The binder covered a patch of strands and adjoining loops on a lipoprotein from Eubacteriales. This surface offered tyrosine rings, small polar side chains and exposed backbone, bordered by hydrophobic residues near the end of the chain.

Target sequence: MTKKIYRTFFLIILLLLSLTSCQSQKNEASKDLTGIPVDISKTESVSIYYGSICYSFYDENKETISNVADLLRGFSLKEVPDGTLDSTTTYQIYFSNSKGQTGAVNVDEKGMFYLPDTKKYYQVDEGTFHLEELKKIYQDSMNAGGFDKSQCLIQ

The starting design was a 75-residue minibinder: GKHFDAMLKYFKENPEKADKLKEIAKEAFQNFTPVTAQMLIDLGVKEEDIPPAFFQGDRGKSWHFLEKLFKALRQ

Predicted complex (target, then binder):
């Protein structure tokens, strides 16, 4: 009786051990980031650059800062190990206060993100990045400023 | 401010350095890297005349400063 019981108990323990080794491998590492890290409550200014420094969006208005930051929410990001940005179609977006930078993101028109703080490339995993709203904000500011392409500051 | 006036004066008095700064800034912008305080020091800008943003690595404020500087140098 004792020898059969120990063999049965040992087999049950081995089965339990094998069951515990096969779970939670699925879907645990599907997302690297939830949104772009920007500390809006501490942010005093926002800057947006596109392509070259021919014109810049710069604003200290809290509503404007919040509107730009809202474009960087509502999606998650997944790392792309071999990512690159198209420098000619990249928006460089920076948030700052008196102590320094409170957020930084680069995004091209193909939807590739680069975060200077992590030095990694990402694409949207879940949700939507509203690129056309970013373009509109930048373009409306440029048009309102009466910008002349011939006055590009870095050529 | 006082940093802007000092750097504007320096680069107006040293146009060859201003041309070098434009080259440095163009390369940095295209590569998504900041212009650093050390790059400005290497061009001969006094450390006390450099805005804090260039020491802090604050990309938004440093690019904003450089944009204003380059605009003023063209006039």
């Amino acid at each position: 009786m004792t020898k059969k019981i120990y063999r049965t108990f040992f087999l049950i323990i081995l089965l339990l051990l094998s069951l515990t080794s096969c779970q939670s491998q699925k879907n645990e590492a599907s997302k690297d980031l939830t949104g772009i890290p920007v500390d809006i409550s501490k942010t005093e200014s926002v800057s947006i650059y596109y392509g070259s420094i021919c014109y810049s969006f710069y604003d200290e208005n809290k509503e404007t800062i919040s509107n730009v930051a809202d474009l960087l929410r509502g999606f998650s990001l997944k790392e792309v190990p071999d990512g690159t940005l198209d420098s000619t179609t990249t928006y460089q977006i920076y948030f700052s206060n008196s102590k320094g930078q409170t957020g930084a993101v680069n995004v091209d028109e193909k939807g590739m993100f680069y975060l200077p703080d992590t030095k990694k490339y990402y694409q949207v995993d879940e949700g939507t990045f509203h690129l056309e709203e970013l373009k509109k904000i930048y373009q409306d500011s440029m048009n309102a400023g009466g910008f002349d392409k011939s006055q590009c500051l870095i050529q | 401010g006082k940093h802007f006036d000092a750097m504007l004066k320096y680069f107006k008095e040293n146009p060859e350095k201003a041309d070098k700064l434009k080259e440095i800034a163009k390369e940095a912008f295209q590569n998504f890297t900041p212009v650093t305080a050390q790059m400005l020091i290497d061009l001969g800008v006094k450390e006390e005349d450099i805005p804090p943003a260039f020491f802090q690595g604050d990309r938004g404020k440093s690019w904003h400063f450089l944009e204003k500087l380059f605009k003023a140098l063209r006039q």

All structures were modelled, and computation, without any measurement, decided whether an edit strengthened, weakened or maintained binding. Each trial was compared with the parent sequence, the best design up to that point.

## Trial 1: Positions 32 and 58

F32W with D58E underperformed the starting design in silico by a wide margin. The binder's loop residue F32 had rested against target L85, S87, T90, Q92 and N106, and the larger tryptophan traded N106 for Y114. Binder E58 kept aspartate's hydrogen bond to target S96 but lost the one to the Q101 backbone. Either enlargement may have spoiled the fit.

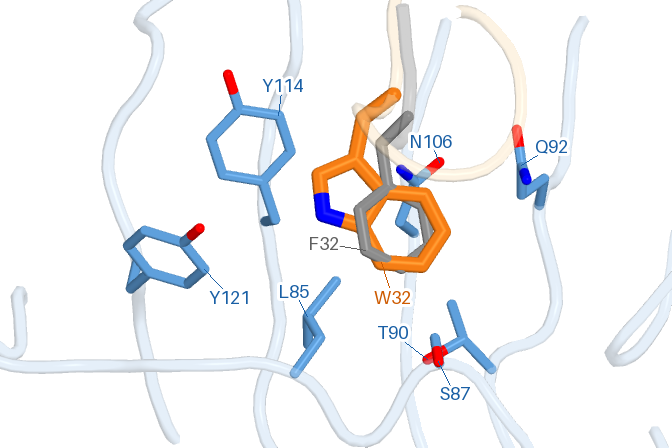
F32W near target L85, T90, Q92 and Y114, with the old side chain in gray, the new one in orange and target residues in blue. In every panel, a dashed line is a polar contact in that particular model; the text goes by what most predictions agree on, which may be fewer bonds.

## Trial 2: Position 74

R74Q performed on a par with the parent sequence and was not kept. Glutamine, in the binder's fifth helix, still lay against target L153 but gave up arginine's hydrogen bond to the C152 backbone, which apparently mattered little.

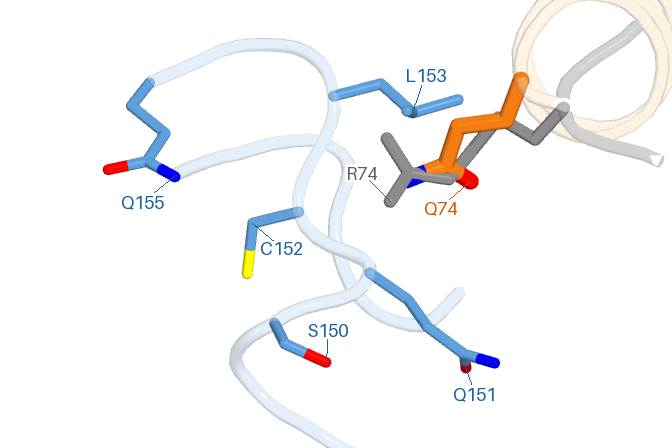
R74Q beside target Q151, C152 and L153.

## Trial 3: Positions 56, 59 and 71

Together, Q56E, R59L and K71M underperformed badly. Binder L59 preserved arginine's contacts with target Y94, P116 and Q101, while positions 56 and 71 only grazed the target before and after. All three edits made the binder's net charge more negative, but the contacts did not explain the decline.

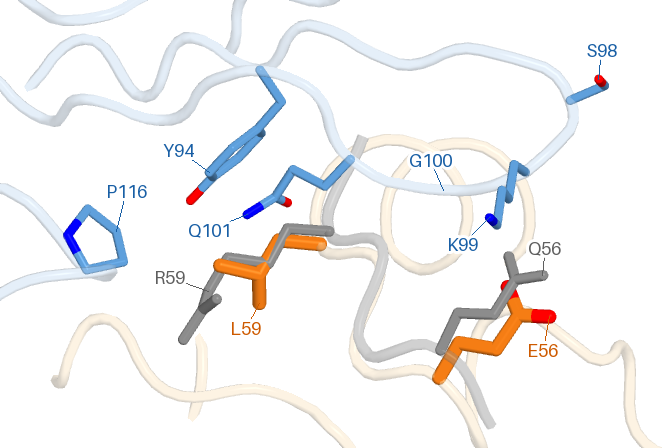
R59L and Q56E with target Y94, K99, Q101 and P116.

## Trial 4: Positions 29 and 61

F29Y with K61R outperformed the parent sequence in silico, and both edits were carried forward. In the binder's second helix, Y29 kept the ring's contacts with target Y49, G51, I53 and Q92, reached I154, and added hydrogen bonds to the Y50 and G51 backbone, as its hydroxyl allowed. Binder R61 replaced lysine's hydrogen bond to the target N97 backbone with a salt bridge to E44.

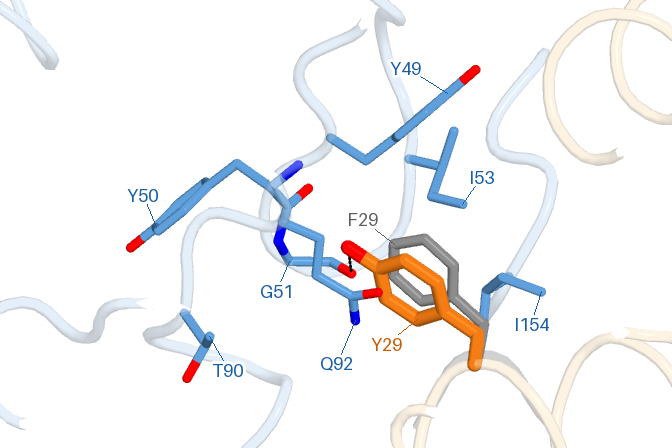
F29Y among target Y49, Y50, G51, I53 and Q92.

## Trial 5: Position 61

The reversion R61K matched the parent sequence, which retained R61. Lysine lost the salt bridge to target E44 and recovered the bond to the N97 backbone. Because this variant differed from the start only by F29Y, it pointed to tyrosine as the source of the preceding gain.

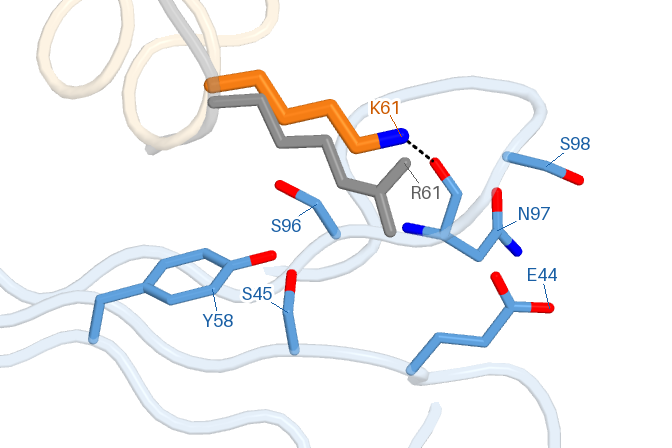
R61K near target E44, S96 and N97.

## Trial 6: Position 59

R59F underperformed by a large margin. The ring still met target Y94 but touched Y49 instead of P116, and binder Y29 lost its backbone hydrogen bond to target Q92. A broad, rigid ring here may have disturbed the seating of neighboring residues.

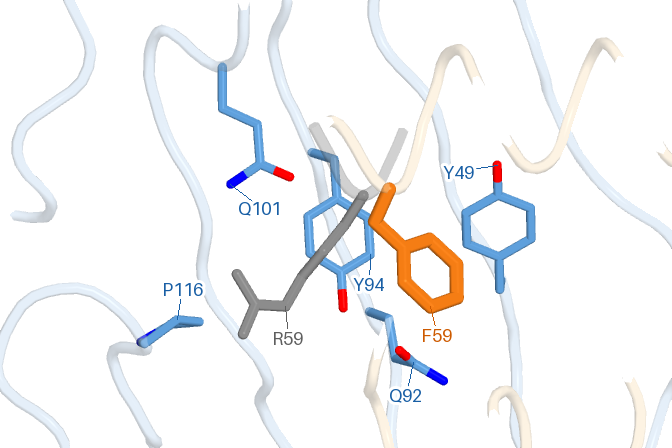
R59F with target Y49, Q92, Y94 and P116.

## Trial 7: Position 32

With F32M, the design underperformed in silico. Methionine stayed against target L85, T90, Q92 and N106 but missed S87 and Y114, both of which phenylalanine reached in the parent sequence. A flexible hydrophobic chain seemed to cover this patch less well than a flat ring.

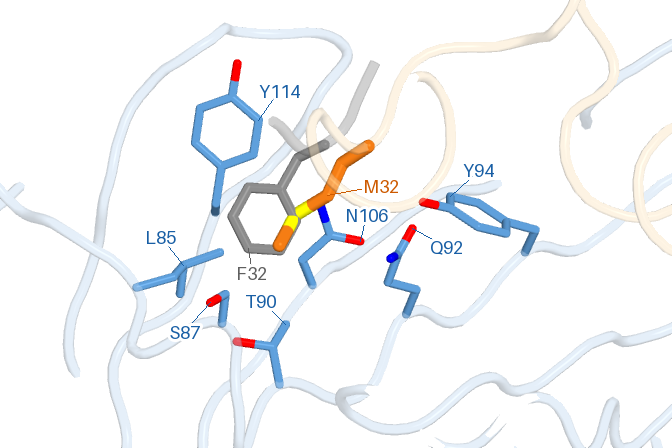
F32M amid target L85, S87, T90, N106 and Y114.

## Trial 8: Positions 32 and 60

F32H combined with G60D underperformed severely, and the binder could not be placed reliably enough to read its contacts. Histidine made the ring at 32 smaller and more polar, while aspartate added bulk and charge where binder G60 had formed a backbone hydrogen bond to target Y49. Either could have been responsible.

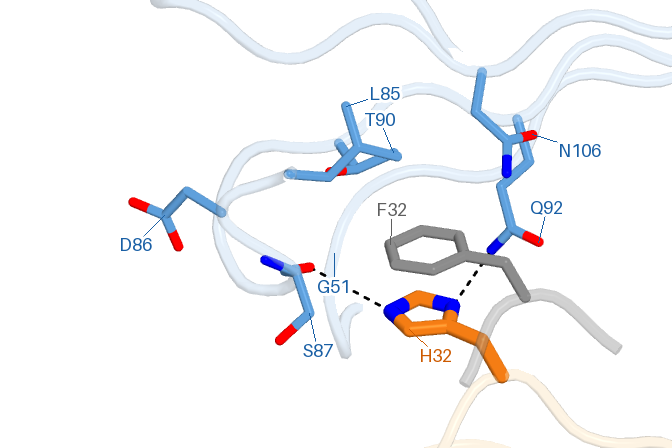
F32H near target L85, S87, T90 and Q92.

## Trial 9: Positions 59 and 61

The pair R59Q and R61K underperformed the parent sequence. Binder Q59 gained a hydrogen bond to target Y94 but lost contact with P116, and K61 again exchanged the E44 salt bridge for a bond to N97. Since R61K alone had been neutral, R59Q was the likelier cause, perhaps because it left P116 uncovered.

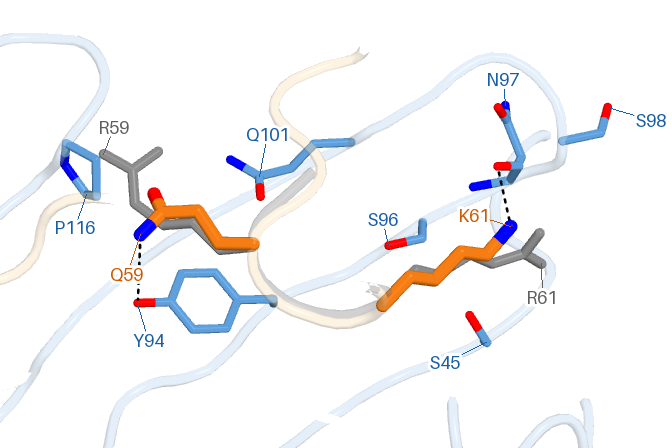
R61K and R59Q with target Y94, S96, N97 and P116.

## Trial 10: Position 61

R61S outperformed the parent sequence in silico and replaced it. Serine only brushed target S96, giving up arginine's salt bridge to E44 and its contact with N97, while binder D58 regained contact with target Q101. The contacts did not clearly account for the gain, though a small side chain may have let the adjacent binder loop settle more easily.

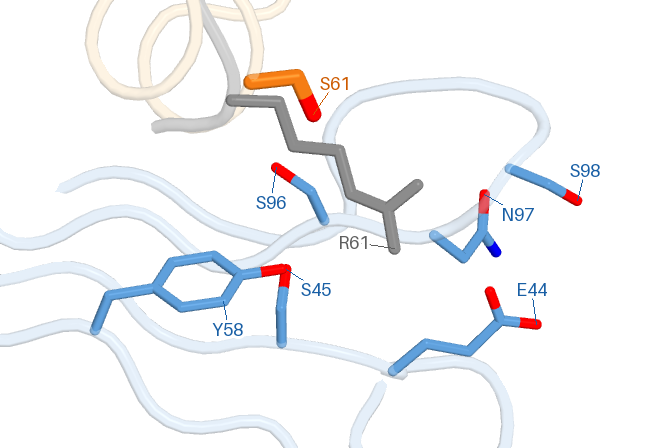
R61S near target E44, S96 and N97.

## Trial 11: Position 29

Y29F underperformed, so tyrosine stayed. Phenylalanine still lay against target Y49, G51, I53 and Q92, but lost the hydrogen bond to the G51 backbone and contact with S87 and I154. In this background, the hydroxyl appeared to help position the ring.

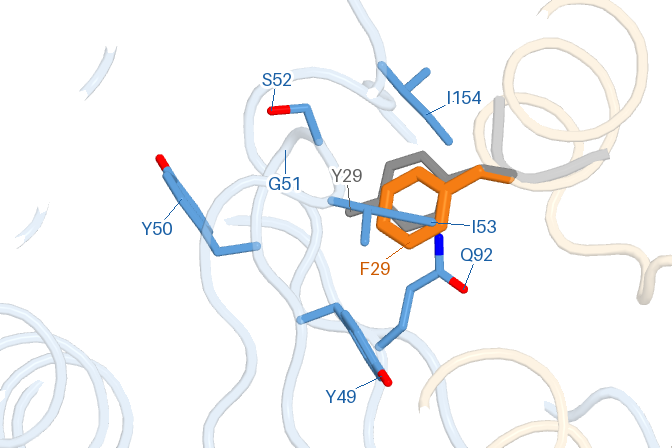
Y29F among target Y49, G51, I53, Q92 and I154.

## Trial 12: Positions 22, 29 and 59

K22R, Y29F and R59I together underperformed by a wide margin. Binder R22 just reached target I154, and I59 kept arginine's partners. Binder F29, however, withdrew from target G51 and I53, and F32 lost N106 and Y114. Both rings seemed less well seated, although no single edit could be blamed.

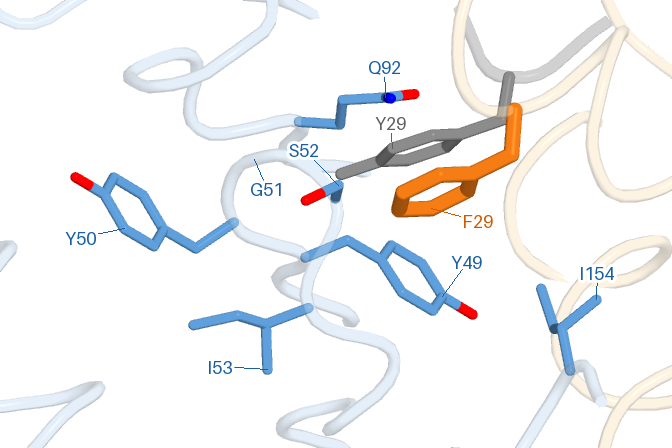
Y29F with target Y49, G51, S52 and I53.

## Trial 13: Positions 56 and 58

Q56M with D58E heavily underperformed the parent sequence. Methionine, in the binder's fourth helix, lost glutamine's hydrogen bond to the target K99 backbone. Binder E58 bonded to the target Q101 backbone instead of S96, and neighboring R59 lost its own bond to Q101 and its contact with P116. As in trial 1, glutamate may have been too long, but it was never tested alone.

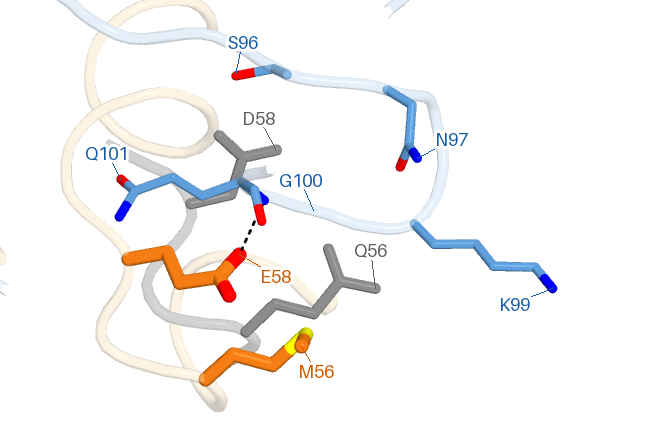
D58E and Q56M beside target S96, K99, G100 and Q101.

## Trial 14: Positions 29, 59 and 63

Y29F, R59I and W63F jointly outperformed the parent sequence in silico, and all three were adopted. In the binder's fifth helix, W63 had leaned only on target Y49, whereas the smaller F63 also reached I53 and Y94 and made a backbone hydrogen bond to Y49. Binder I59 held target Y94 and P116, and F29, despite losing the bond to G51, kept broad contact around it.

Y29F and R59I had also appeared in trial 12, which included K22R and retained W63. The contrast suggested that phenylalanine at 63 let these side chains fit together better, although W63F was not tested by itself.

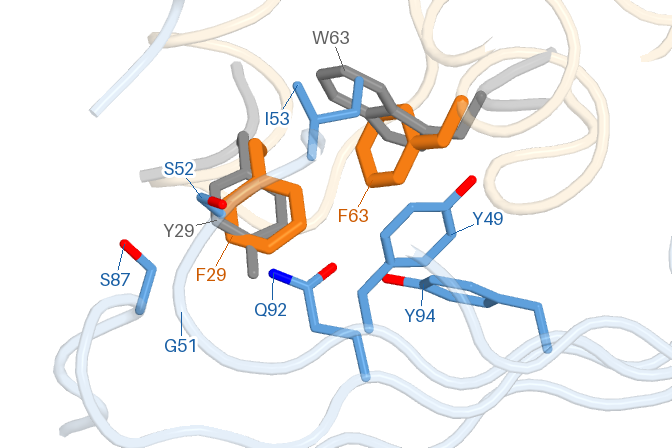
Y29F and W63F with target Y49, I53, Q92 and Y94.

## Trial 15: Positions 22, 63 and 74

K22R, F63Y and R74Q together ran level with the parent sequence and were not adopted. Binder Y63 reproduced phenylalanine's contacts, with no new bond from its hydroxyl. Binder R22, like lysine, lay against target L153 and I154, and Q74 kept arginine's hydrogen bond to the Q151 backbone. The largely unchanged contacts fitted the outcome.

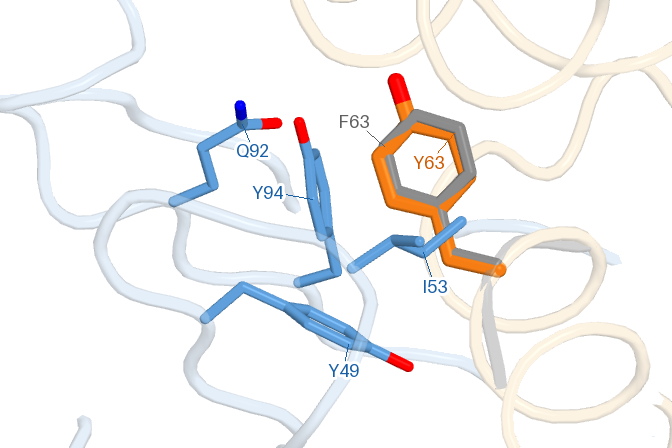
F63Y among target Y49, I53, Q92 and Y94.

## Trial 16: Positions 26 and 58

K26T with D58L underperformed in silico. Binder T26 maintained lysine's contact with target I154. Binder L58 touched only target G100, since its hydrocarbon side chain could not replace aspartate's hydrogen bonds to S96 and the Q101 backbone. That loss was a plausible cause, though the edits were not separated.

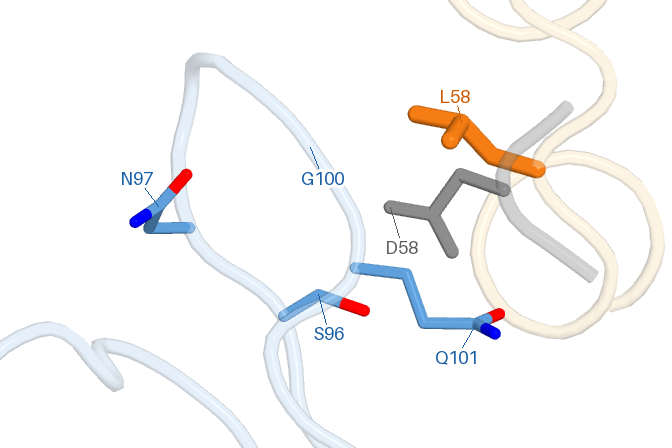
D58L beside target S96, G100 and Q101.

## Trial 17: Position 29

F29R underperformed sharply. Arginine formed hydrogen bonds to the target G51 and I53 backbone and reached L153 and I154, but gave up the ring's close fit against G51, S52, I53, S87 and Q92. New polar bonds apparently could not compensate for losing an aromatic face and bringing a charge into this site.

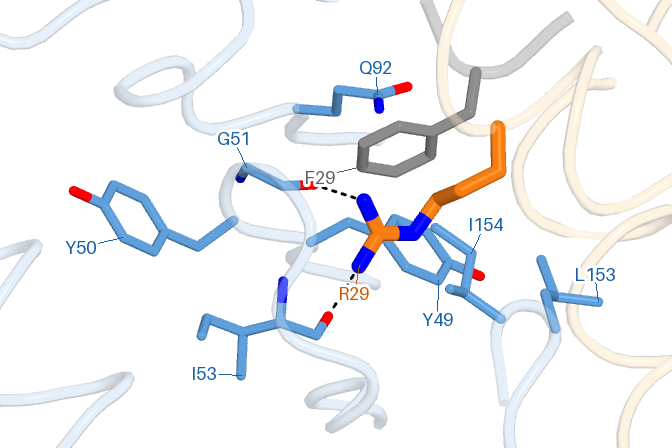
F29R with target Y49, G51, I53, L153 and I154.

## Trial 18: Positions 30 and 32

Q30G and F32Q in combination greatly underperformed the parent sequence. Binder Q32 kept only target Q92 and N106, leaving L85, S87, T90 and Y114 without the ring's cover. Glycine at 30 removed a light contact with target S87 and may also have loosened the binder's second helix.

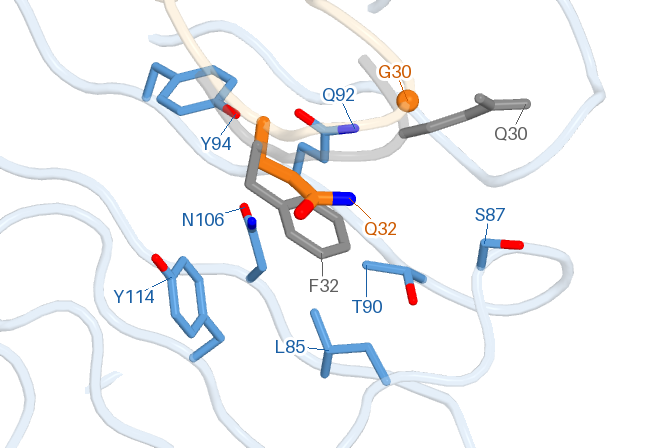
F32Q and Q30G near target L85, S87, Q92 and N106.

## Trial 19: Positions 26, 58 and 60

The combination of K26Q, D58F and G60M underperformed by a large margin and yielded no dependable model of the complex. Binder K26 had touched target I154, D58 had bonded to S96 and Q101, and G60 had sat close to S47, Y49, Y94 and Q101. Lost hydrogen bonds at 58 or crowding at 60 were possible causes.

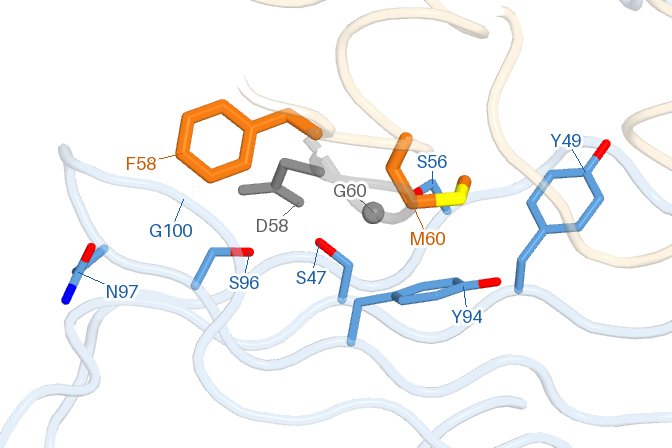
D58F and G60M with target S47, Y49, Y94 and S96.

## What the predictions favored

The best design came from trial 14 and far outperformed the start in silico, with a confidently predicted interface. Its net edits were R59I, K61S and W63F.

Final sequence: GKHFDAMLKYFKENPEKADKLKEIAKEAFQNFTPVTAQMLIDLGVKEEDIPPAFFQGDIGSSFHFLEKLFKALRQ

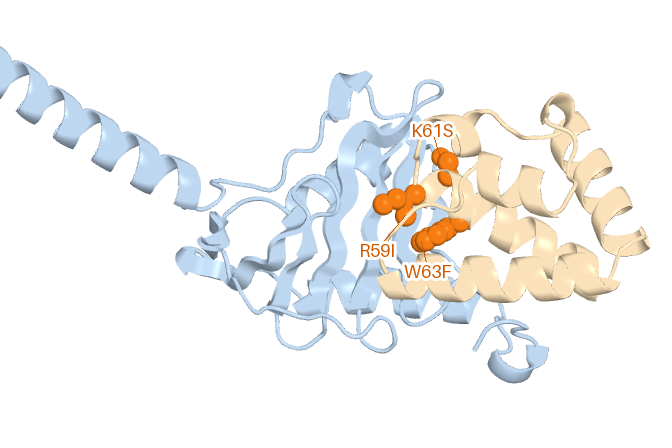
The final complex, with the target in pale blue, the binder in pale orange and side chains that differ from the start as orange spheres.

The predictions favored aromatic rings at binder positions 29, 32 and 63. Position 29 covered target Y49, G51 and I53, where tyrosine did better alongside R59 and W63, but phenylalanine served in the final combination. Position 32 favored phenylalanine across target L85, T90 and Y114. At 63, phenylalanine spanned target Y49, I53 and Y94, and tyrosine appeared tolerable.

Binder position 59 did best with arginine or, alongside F63, isoleucine against target Y94 and P116. The target's S96 and Q101 favored a short hydrogen-bonding aspartate at binder 58, and a small serine at 61 bonded to S96 in the final model. Binder H64 and E67, never edited, supplied hydrogen bonds to target Y49 and, for E67, S56. Binder K22, K26, F70 and R74 covered the edge around target L153 and I154, where 74 also accepted glutamine.

The predictions disfavored arginine at binder 29, methionine at 32 and phenylalanine at 59. With less certainty, because the edits came in groups, they also argued against tryptophan or polar residues at 32, glutamine at 59, longer or hydrophobic replacements for D58, and adding a side chain at G60.